Changing a minibinder against a Papaver SCP domain-containing protein

The target is an SCP domain-containing protein from Papaver, possibly just one domain of it.

Target sequence: MKLIFLTVSALLVSVSPAQGTEYLNPHNAARVAVNDVSMIWSTVVAAFAQTYANQRISSCANTPPSGSTYGENIAYSPNSFFSASDAVARWVSEKDNYDRPANTCNPGTICTRYTQVVWNNSIQLGCARVTCAGNTGALVVCNYSPKGNIAGQVPYAV

Starting minibinder sequence: MTIFDASDEIYALKKSGKASEKELKKAAKKFLKFVEKEKNTAFASVAEKHKSQLEKLIGPEFFLF

Backbone model:
Amino acid sequence: MKLIFLTVSALLVSVSPAQGTEYLNPHNAARVAVNDVSMIWSTVVAAFAQTYANQRISSCANTPPSGSTYGENIAYSPNSFFSASDAVARWVSEKDNYDRPANTCNPGTICTRYTQVVWNNSIQLGCARVTCAGNTGALVVCNYSPKGNIAGQVPYAV
Amino acid sequence: MTIFDASDEIYALKKSGKASEKELKKAAKKFLKFVEKEKNTAFASVAEKHKSQLEKLIGPEFFLF
Repeated sequence: MKLIFLTVSALLVSVSPAQGTEYLNPHNAARVAVNDVSMIWSTVVAAFAQTYANQRISSCANTPPSGSTYGENIAYSPNSFFSASDAVARWVSEKDNYDRPANTCNPGTICTRYTQVVWNNSIQLGCARVTCAGNTGALVVCNYSPKGNIAGQVPYAV
Repeated sequence: MTIFDASDEIYALKKSGKASEKELKKAAKKFLKFVEKEKNTAFASVAEKHKSQLEKLIGPEFFLF
């Protein structure tokens, strides 16, 4: 008589609120609103965002694009408590600037941070937040794979 | 202009160390217009969160009419 012992090791992950959740939930809320597929967290994309954000700690306020092939959203605030969810809310607020029938931003405005958030074909999300040197603010970087905001394409189906 | 821009203006004024009480009140009044604008939107809770943070930064008296 063979006894097979199945040892179930329950990995109790003691989880502080994961950065992924604070970023994913508001992204996916905005995406559900336009009938997009929800994003998933990517540790590879998040590691890229973390590396770039770390490089910017001494110069947060003037953070340029990283130059990567990922889609990218960047937010800086002089509020050192500026959170992951604040950054996403700021990007989503650009929805008011977006004219979906014309697929354009309203004249004199920016809407491309919103269109990247809701870019249907962007399925992997990775983000990072750093506190800027000397407590001068916070910087949030999110990267997206595949890249959105492709010229001539729309972010979501009507 | 967004509520986030209005909030950031107050942080910048405070951190400058040069803002008069009058300048801070003017910026706070502008910020409160955005709080009222967002009252019935998906950003209502974010607006109240930022108001609470700004009250801690410059004092609740700046947000009274």

All structures and changes in binding described here are a computer model's predictions, and none is measured.

Round 1 makes two changes to the binder, D8F in helix 1 and Q53F in helix 3, and the pair is expected to hurt badly. The binder's D8 hydrogen-bonds to target S77, rests against S77 and P78, and forms a salt bridge with R90, while its Q53 hydrogen-bonds to target N79. Phenylalanine can supply none of those polar interactions, and the model can no longer place the binder reliably. Either change could be responsible.

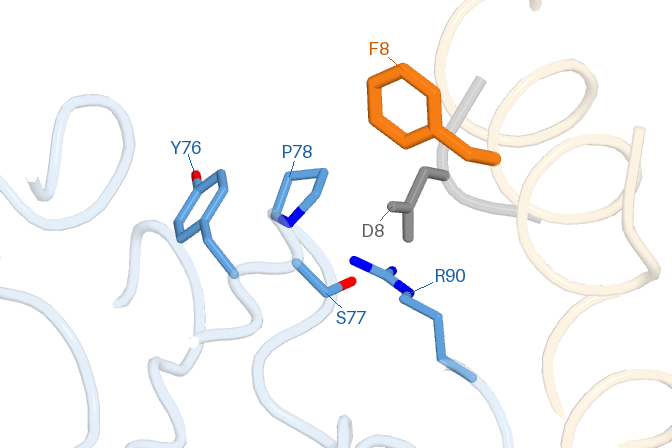
D8F with target Y76, S77, P78 and R90, showing the old side chain in gray, the new one in orange and the target's residues in blue. The close-ups each come from a single predicted structure, whose polar contacts are dashed; a bond that most other predictions lack is treated as absent in the text.

Round 2 returns to the starting design and combines K15F in helix 1 with Q53F, which is expected to make little difference. Binder K15 hydrogen-bonds to the target backbone at P78 and N135, whereas F15 only grazes P78. Binder F53 gives up the bond to target N79 and lies against F81, and a salt bridge appears between binder D5 and target R90. The gains may roughly offset the losses. Neither change is kept.

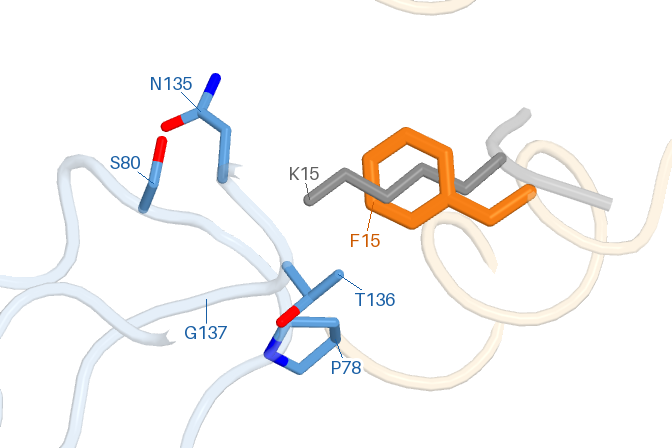
K15F, shown with target P78, S80, N135, T136 and G137.

Round 3 tries H50L in helix 3, and predicted binding stays about level. The histidine sits against target D86 and hydrogen-bonds to it, while leucine makes only light contact with target N79. This suggests that the hydrogen bond is dispensable, though leucine offers no advantage and is not adopted.

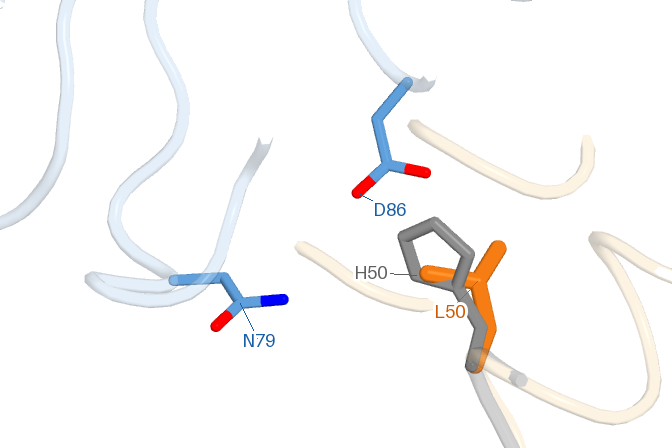
H50L beside target N79 and D86.

In round 4, K49F in helix 3 is expected to hurt a great deal. The lysine hydrogen-bonds to target S83 and pairs its positive charge with target D86. With phenylalanine there, no dependable bound arrangement emerges. A nonpolar ring is probably a poor partner for a hydroxyl and a carboxylate.

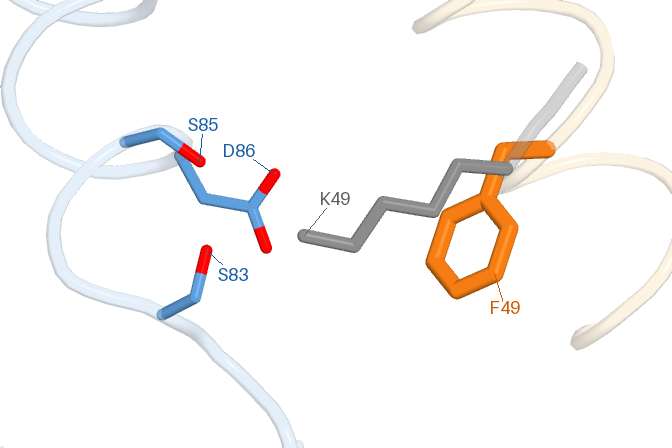
K49F with target S83, S85 and D86.

Round 5 makes Q53F alone, and this too is expected to hurt severely. The change removes the amide that bonds to target N79, and the binder's placement becomes uncertain. Yet the same change is tolerated alongside K15F in round 2, so losing that bond cannot be the whole story. The contacts do not explain why the two backgrounds differ so much.

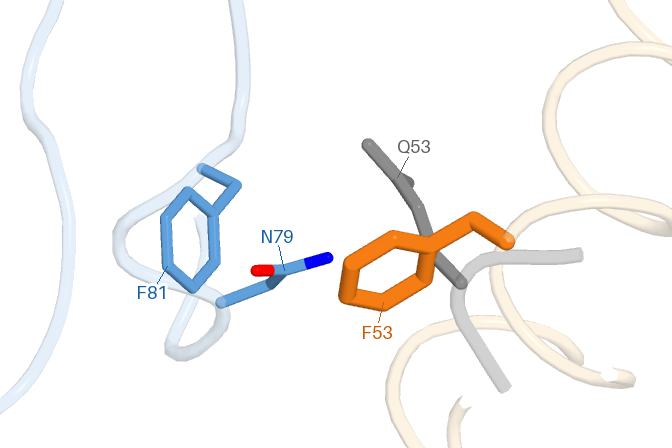
Q53F next to target N79 and F81.

Round 6 introduces F43L in helix 3, which is expected to help. The phenylalanine lies against A89, V92 and S93 on a target helix, and the smaller leucine just brushes A89 and S93. Elsewhere, binder D5 gains a salt bridge with target R90. Less bulk may let the binder settle more favorably, although that bridge also appears in round 2 without a net gain. F43L is carried forward in the best design so far.

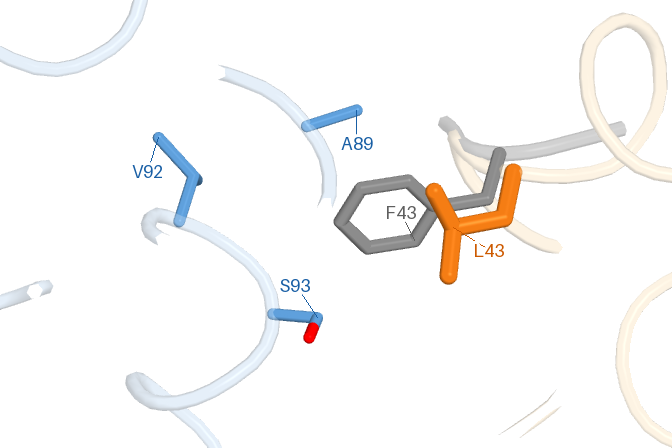
F43L with target A89, V92 and S93.

Round 7 adds K49Y to that design and is expected to hurt heavily. As in round 4, replacing the lysine that engages target S83 and D86 leaves the model unsure where the binder sits. Tyrosine can hydrogen-bond but has no positive charge, so the two results suggest that this site needs the charge, the slim flexible chain, or both.

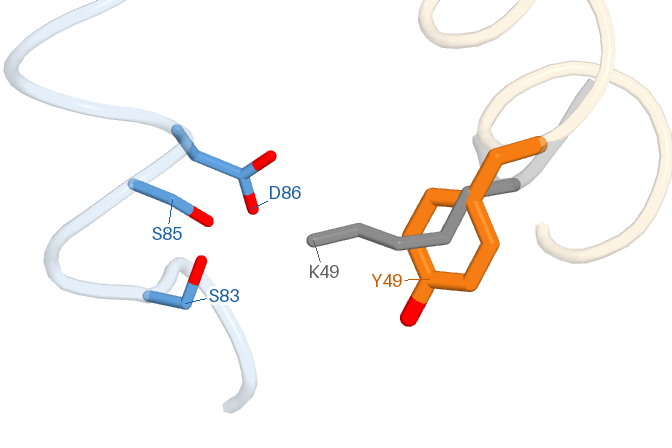
K49Y alongside target S83, S85 and D86.

Round 8 tests D5M in helix 1, with a large expected cost to binding. The aspartate forms the newly gained salt bridge with target R90, whereas methionine finds no lasting partner on the target. The likely lesson is that R90 favors a negative charge here, even with binder D8 already beside it.

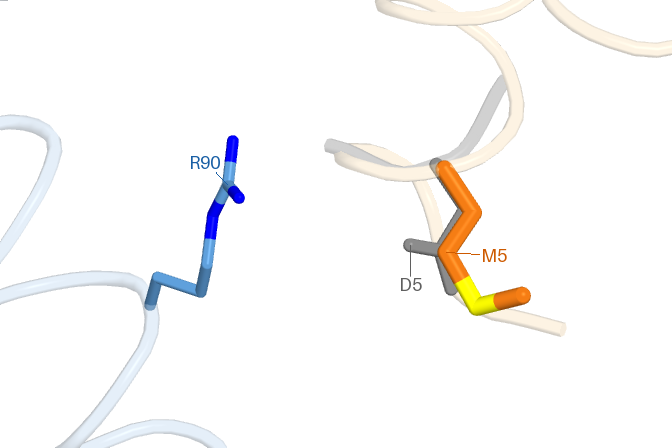
D5M and target R90.

Round 9 pairs F4Q in helix 1 with H50Y, and together they are expected to hurt sharply. Beforehand, binder F4 rests on target A89 and R90, and binder H50 hydrogen-bonds to target D86. Afterward, the complex is too uncertain to read contacts from. Glutamine may cover the alanine and the arginine's hydrocarbon stem poorly, but its effect cannot be separated from the tyrosine's.

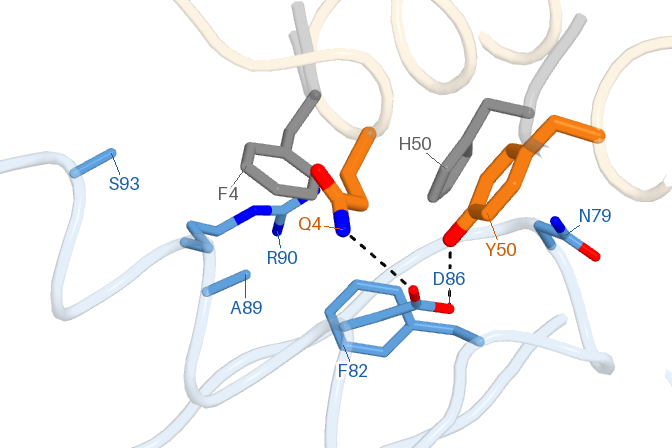
F4Q and H50Y among target N79, F82, D86, A89, R90 and S93.

In round 10, H50K is expected to hurt. A lysine near target D86 might seem a natural salt bridge, but it hardly reaches the aspartate that the histidine bonds to. The wider interface also shifts. Binder F4 and L43 settle against target S93 and binder K15 bonds to target S80, while binder D5 loses its bridge to target R90 and binder Y11 and Q53 lose their hydrogen bonds to target N79. Those losses appear to outweigh the gains, and the best design so far still carries only F43L.

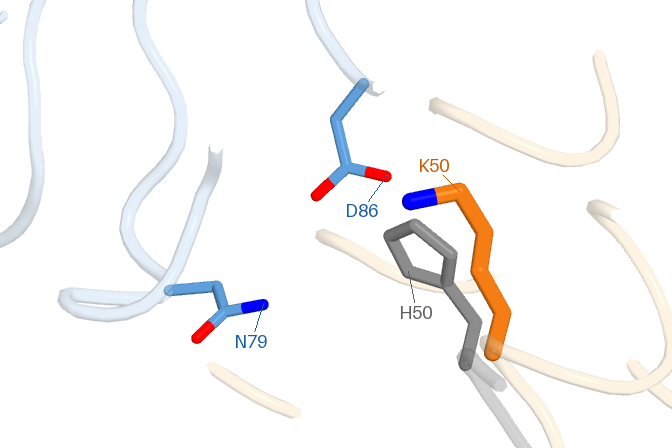
H50K with target N79 and D86.

Round 11 combines K15Q with A42E, in the loop before helix 3, and the combination is expected to help. Binder Q15 keeps the hydrogen bond to the backbone of target P78 but drops the one to N135. Where A42 has no stable contact, E42 forms a salt bridge with target K95. That new charge pair is a plausible source of the gain, but neither change is tested alone. Both join F43L in the best design so far.

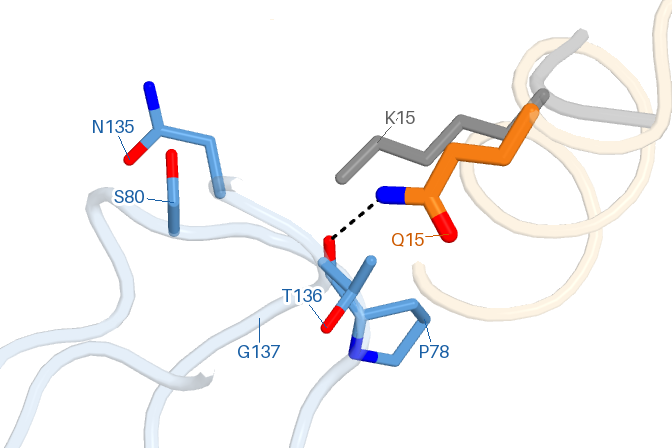
K15Q near target P78, S80, N135, T136 and G137.

Round 12 applies D8F and L43Q, which are expected to hurt greatly. The binder loses the aspartate that engages target S77, P78 and R90, along with the leucine that skims A89 and S93, and no trustworthy complex is predicted. Sharing D8F with round 1 makes that change the natural suspect, though it has a companion both times.

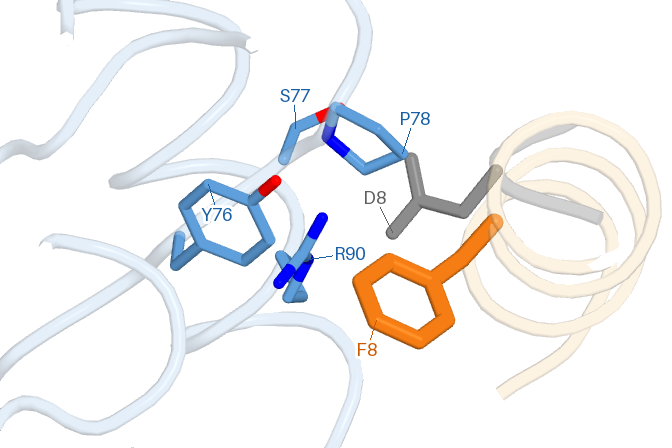
D8F, shown with target Y76, S77, P78 and R90.

Round 13 restores the original residue with L43F, and the reversal is expected to hurt. The ring recovers its fuller contact with target A89, V92 and S93, in place of leucine's light touch. This agrees with round 6: more contact need not mean better predicted binding. The ring may crowd the target helix, but the contacts alone do not establish why leucine is preferred. L43 stays.

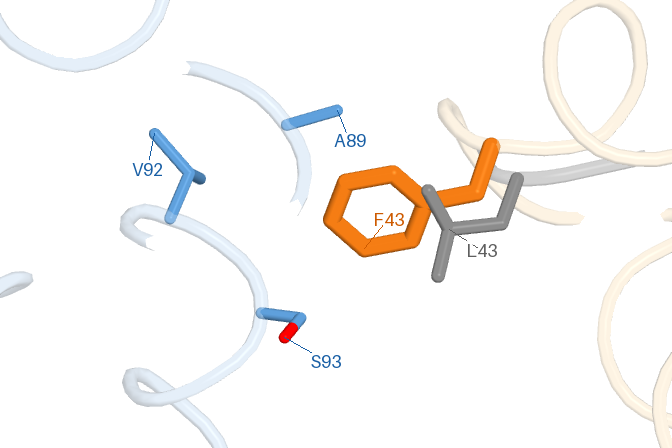
L43F beside target A89, V92 and S93.

Round 14 makes F4D, a change expected to hurt badly. The ring that covers target A89 and R90 gives way to a short, charged side chain, and the model cannot settle on a placement. Although acids at binder positions 5 and 8 pair with target R90, position 4 seems to need nonpolar surface. The same reading fits round 9.

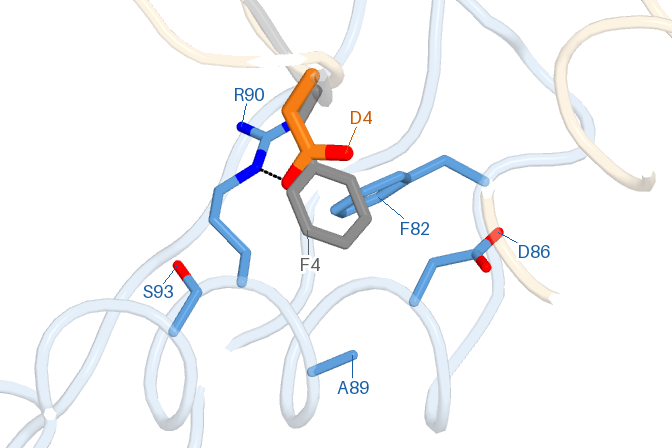
F4D with target F82, D86, A89, R90 and S93.

Round 15 brings D8G together with V46A in helix 3, and predicted binding suffers greatly. Glycine stays faintly in touch with target S77 and P78 but loses the hydrogen bond to S77 and the bridge to R90. Binder V46 has a glancing contact with target D86 that alanine does not maintain. Binder A12 now sits against target P78, and binder E42 loses its bridge to target K95. Missing polar contacts and glycine's tendency to loosen helices could both contribute, as could V46A.

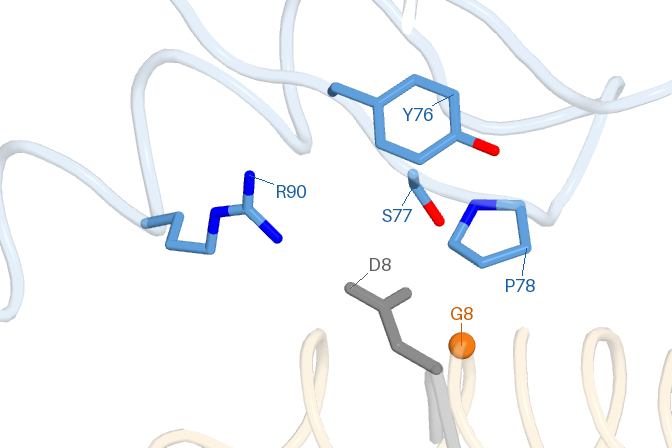
D8G near target Y76, S77, P78 and R90.

In round 16, F4W is expected to neither help nor hurt. Tryptophan retains the contacts with target A89 and R90 and extends to F82 and S93. Set against F4D, this suggests that a large hydrophobic ring suits the position and that extra size brings no clear benefit. The best design so far keeps F4.

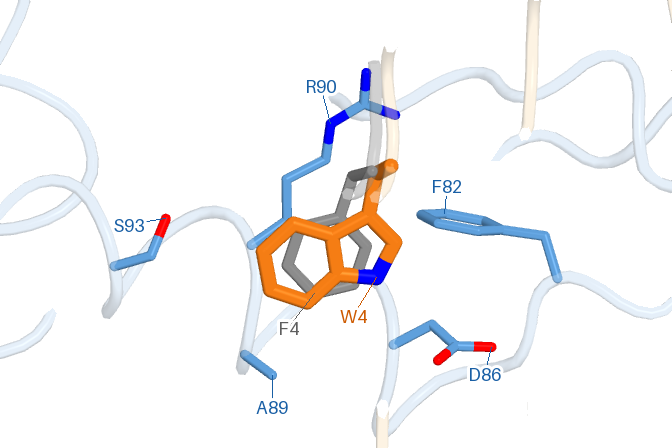
F4W among target F82, D86, A89, R90 and S93.

Round 17 tries H50F, which is expected to help a great deal. The histidine's hydrogen bond to target D86 disappears, and the phenyl ring nestles against target F82 and D86. Aromatic packing with F82 is a likely explanation, since neither leucine, which is neutral here, nor lysine, which is expected to hurt, makes that contact. Tyrosine is also aromatic, but it appears only together with F4Q, so its own effect is unknown. H50F becomes part of the best design so far.

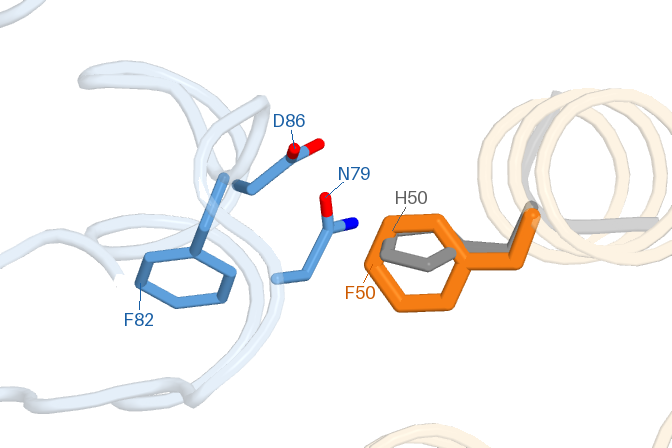
H50F with target N79, F82 and D86.

Round 18 introduces A12I in helix 1 and leaves expected binding essentially unchanged. Alanine only just meets target P78, while isoleucine rests firmly against it. There seems to be room for a larger side chain, but perhaps little to gain at a proline that binder D8 and Y11 already contact. A12 is retained.

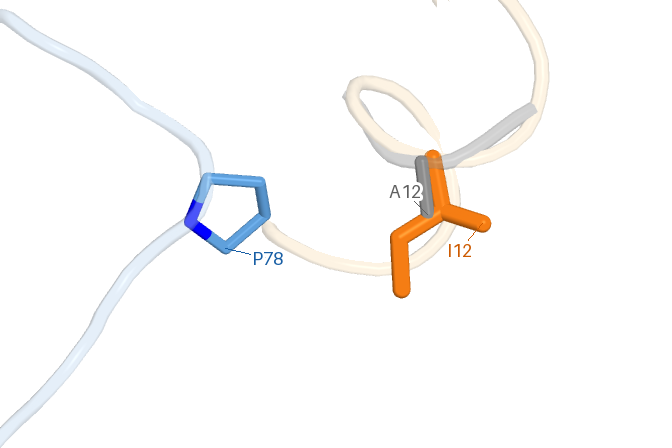
A12I next to target P78.

In round 19, K49P is expected to hurt. The lysine's salt bridge with target D86 goes, proline makes no persistent contact in its place, and binder E42 loses its bridge to target K95. Proline lacks a backbone NH and may distort helix 3, which could account for the effect on the nearby loop. The change is discarded.

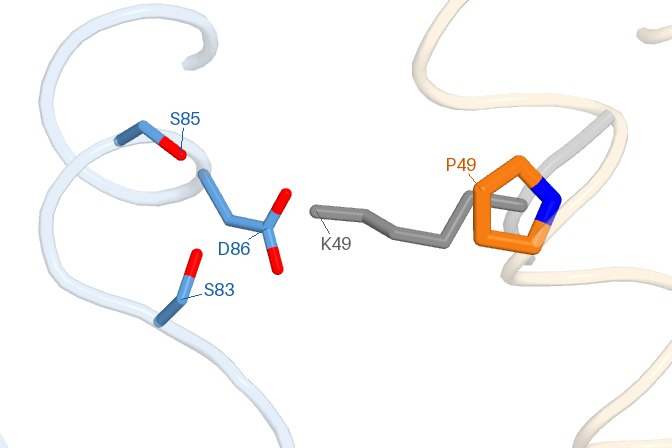
K49P with target S83, S85 and D86.

The best design overall is the one from round 17, carrying K15Q, A42E, F43L and H50F. It is predicted to bind far better than the starting design, and its interface is modelled with confidence.

Final sequence: MTIFDASDEIYALKQSGKASEKELKKAAKKFLKFVEKEKNTELASVAEKFKSQLEKLIGPEFFLF

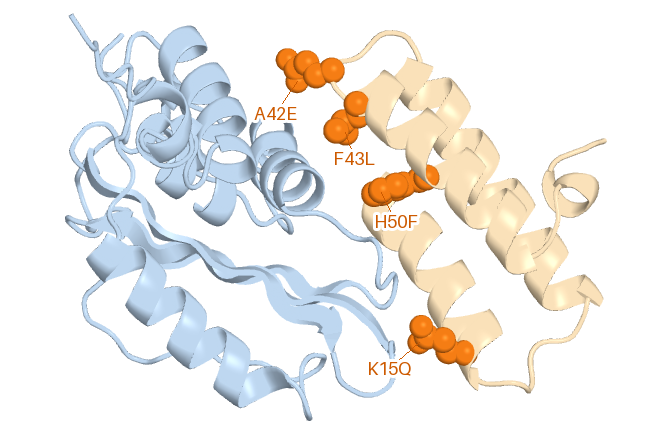
The whole final complex, with the target in pale blue, the binder in pale orange and the side chains that differ from the start as orange spheres.

For this target, the predictions favor a binder that matches its exposed charges. That means acids at binder positions 5 and 8 for target R90, with D8 also bonding to target S77, and lysine at position 49 for target D86. Glutamate at position 42 reaches target K95, though its predicted benefit is seen only together with K15Q. Along the target's P78 and N79 loop, the favored design offers side chains that can hydrogen-bond: Y11, Q15 and Q53.

The predictions also favor hydrophobic side chains sized to each site. Binder position 4 takes phenylalanine or tryptophan over target A89 and R90, position 50 does best with phenylalanine against target F82 and D86, and position 43 prefers leucine to phenylalanine. They argue against removing the acids that face R90, placing an acid at position 4 or lysine at 50, putting an aromatic residue or proline at 49, and making Q53F on its own. Extra bulk at positions 4 and 12 adds contact without improving predicted binding.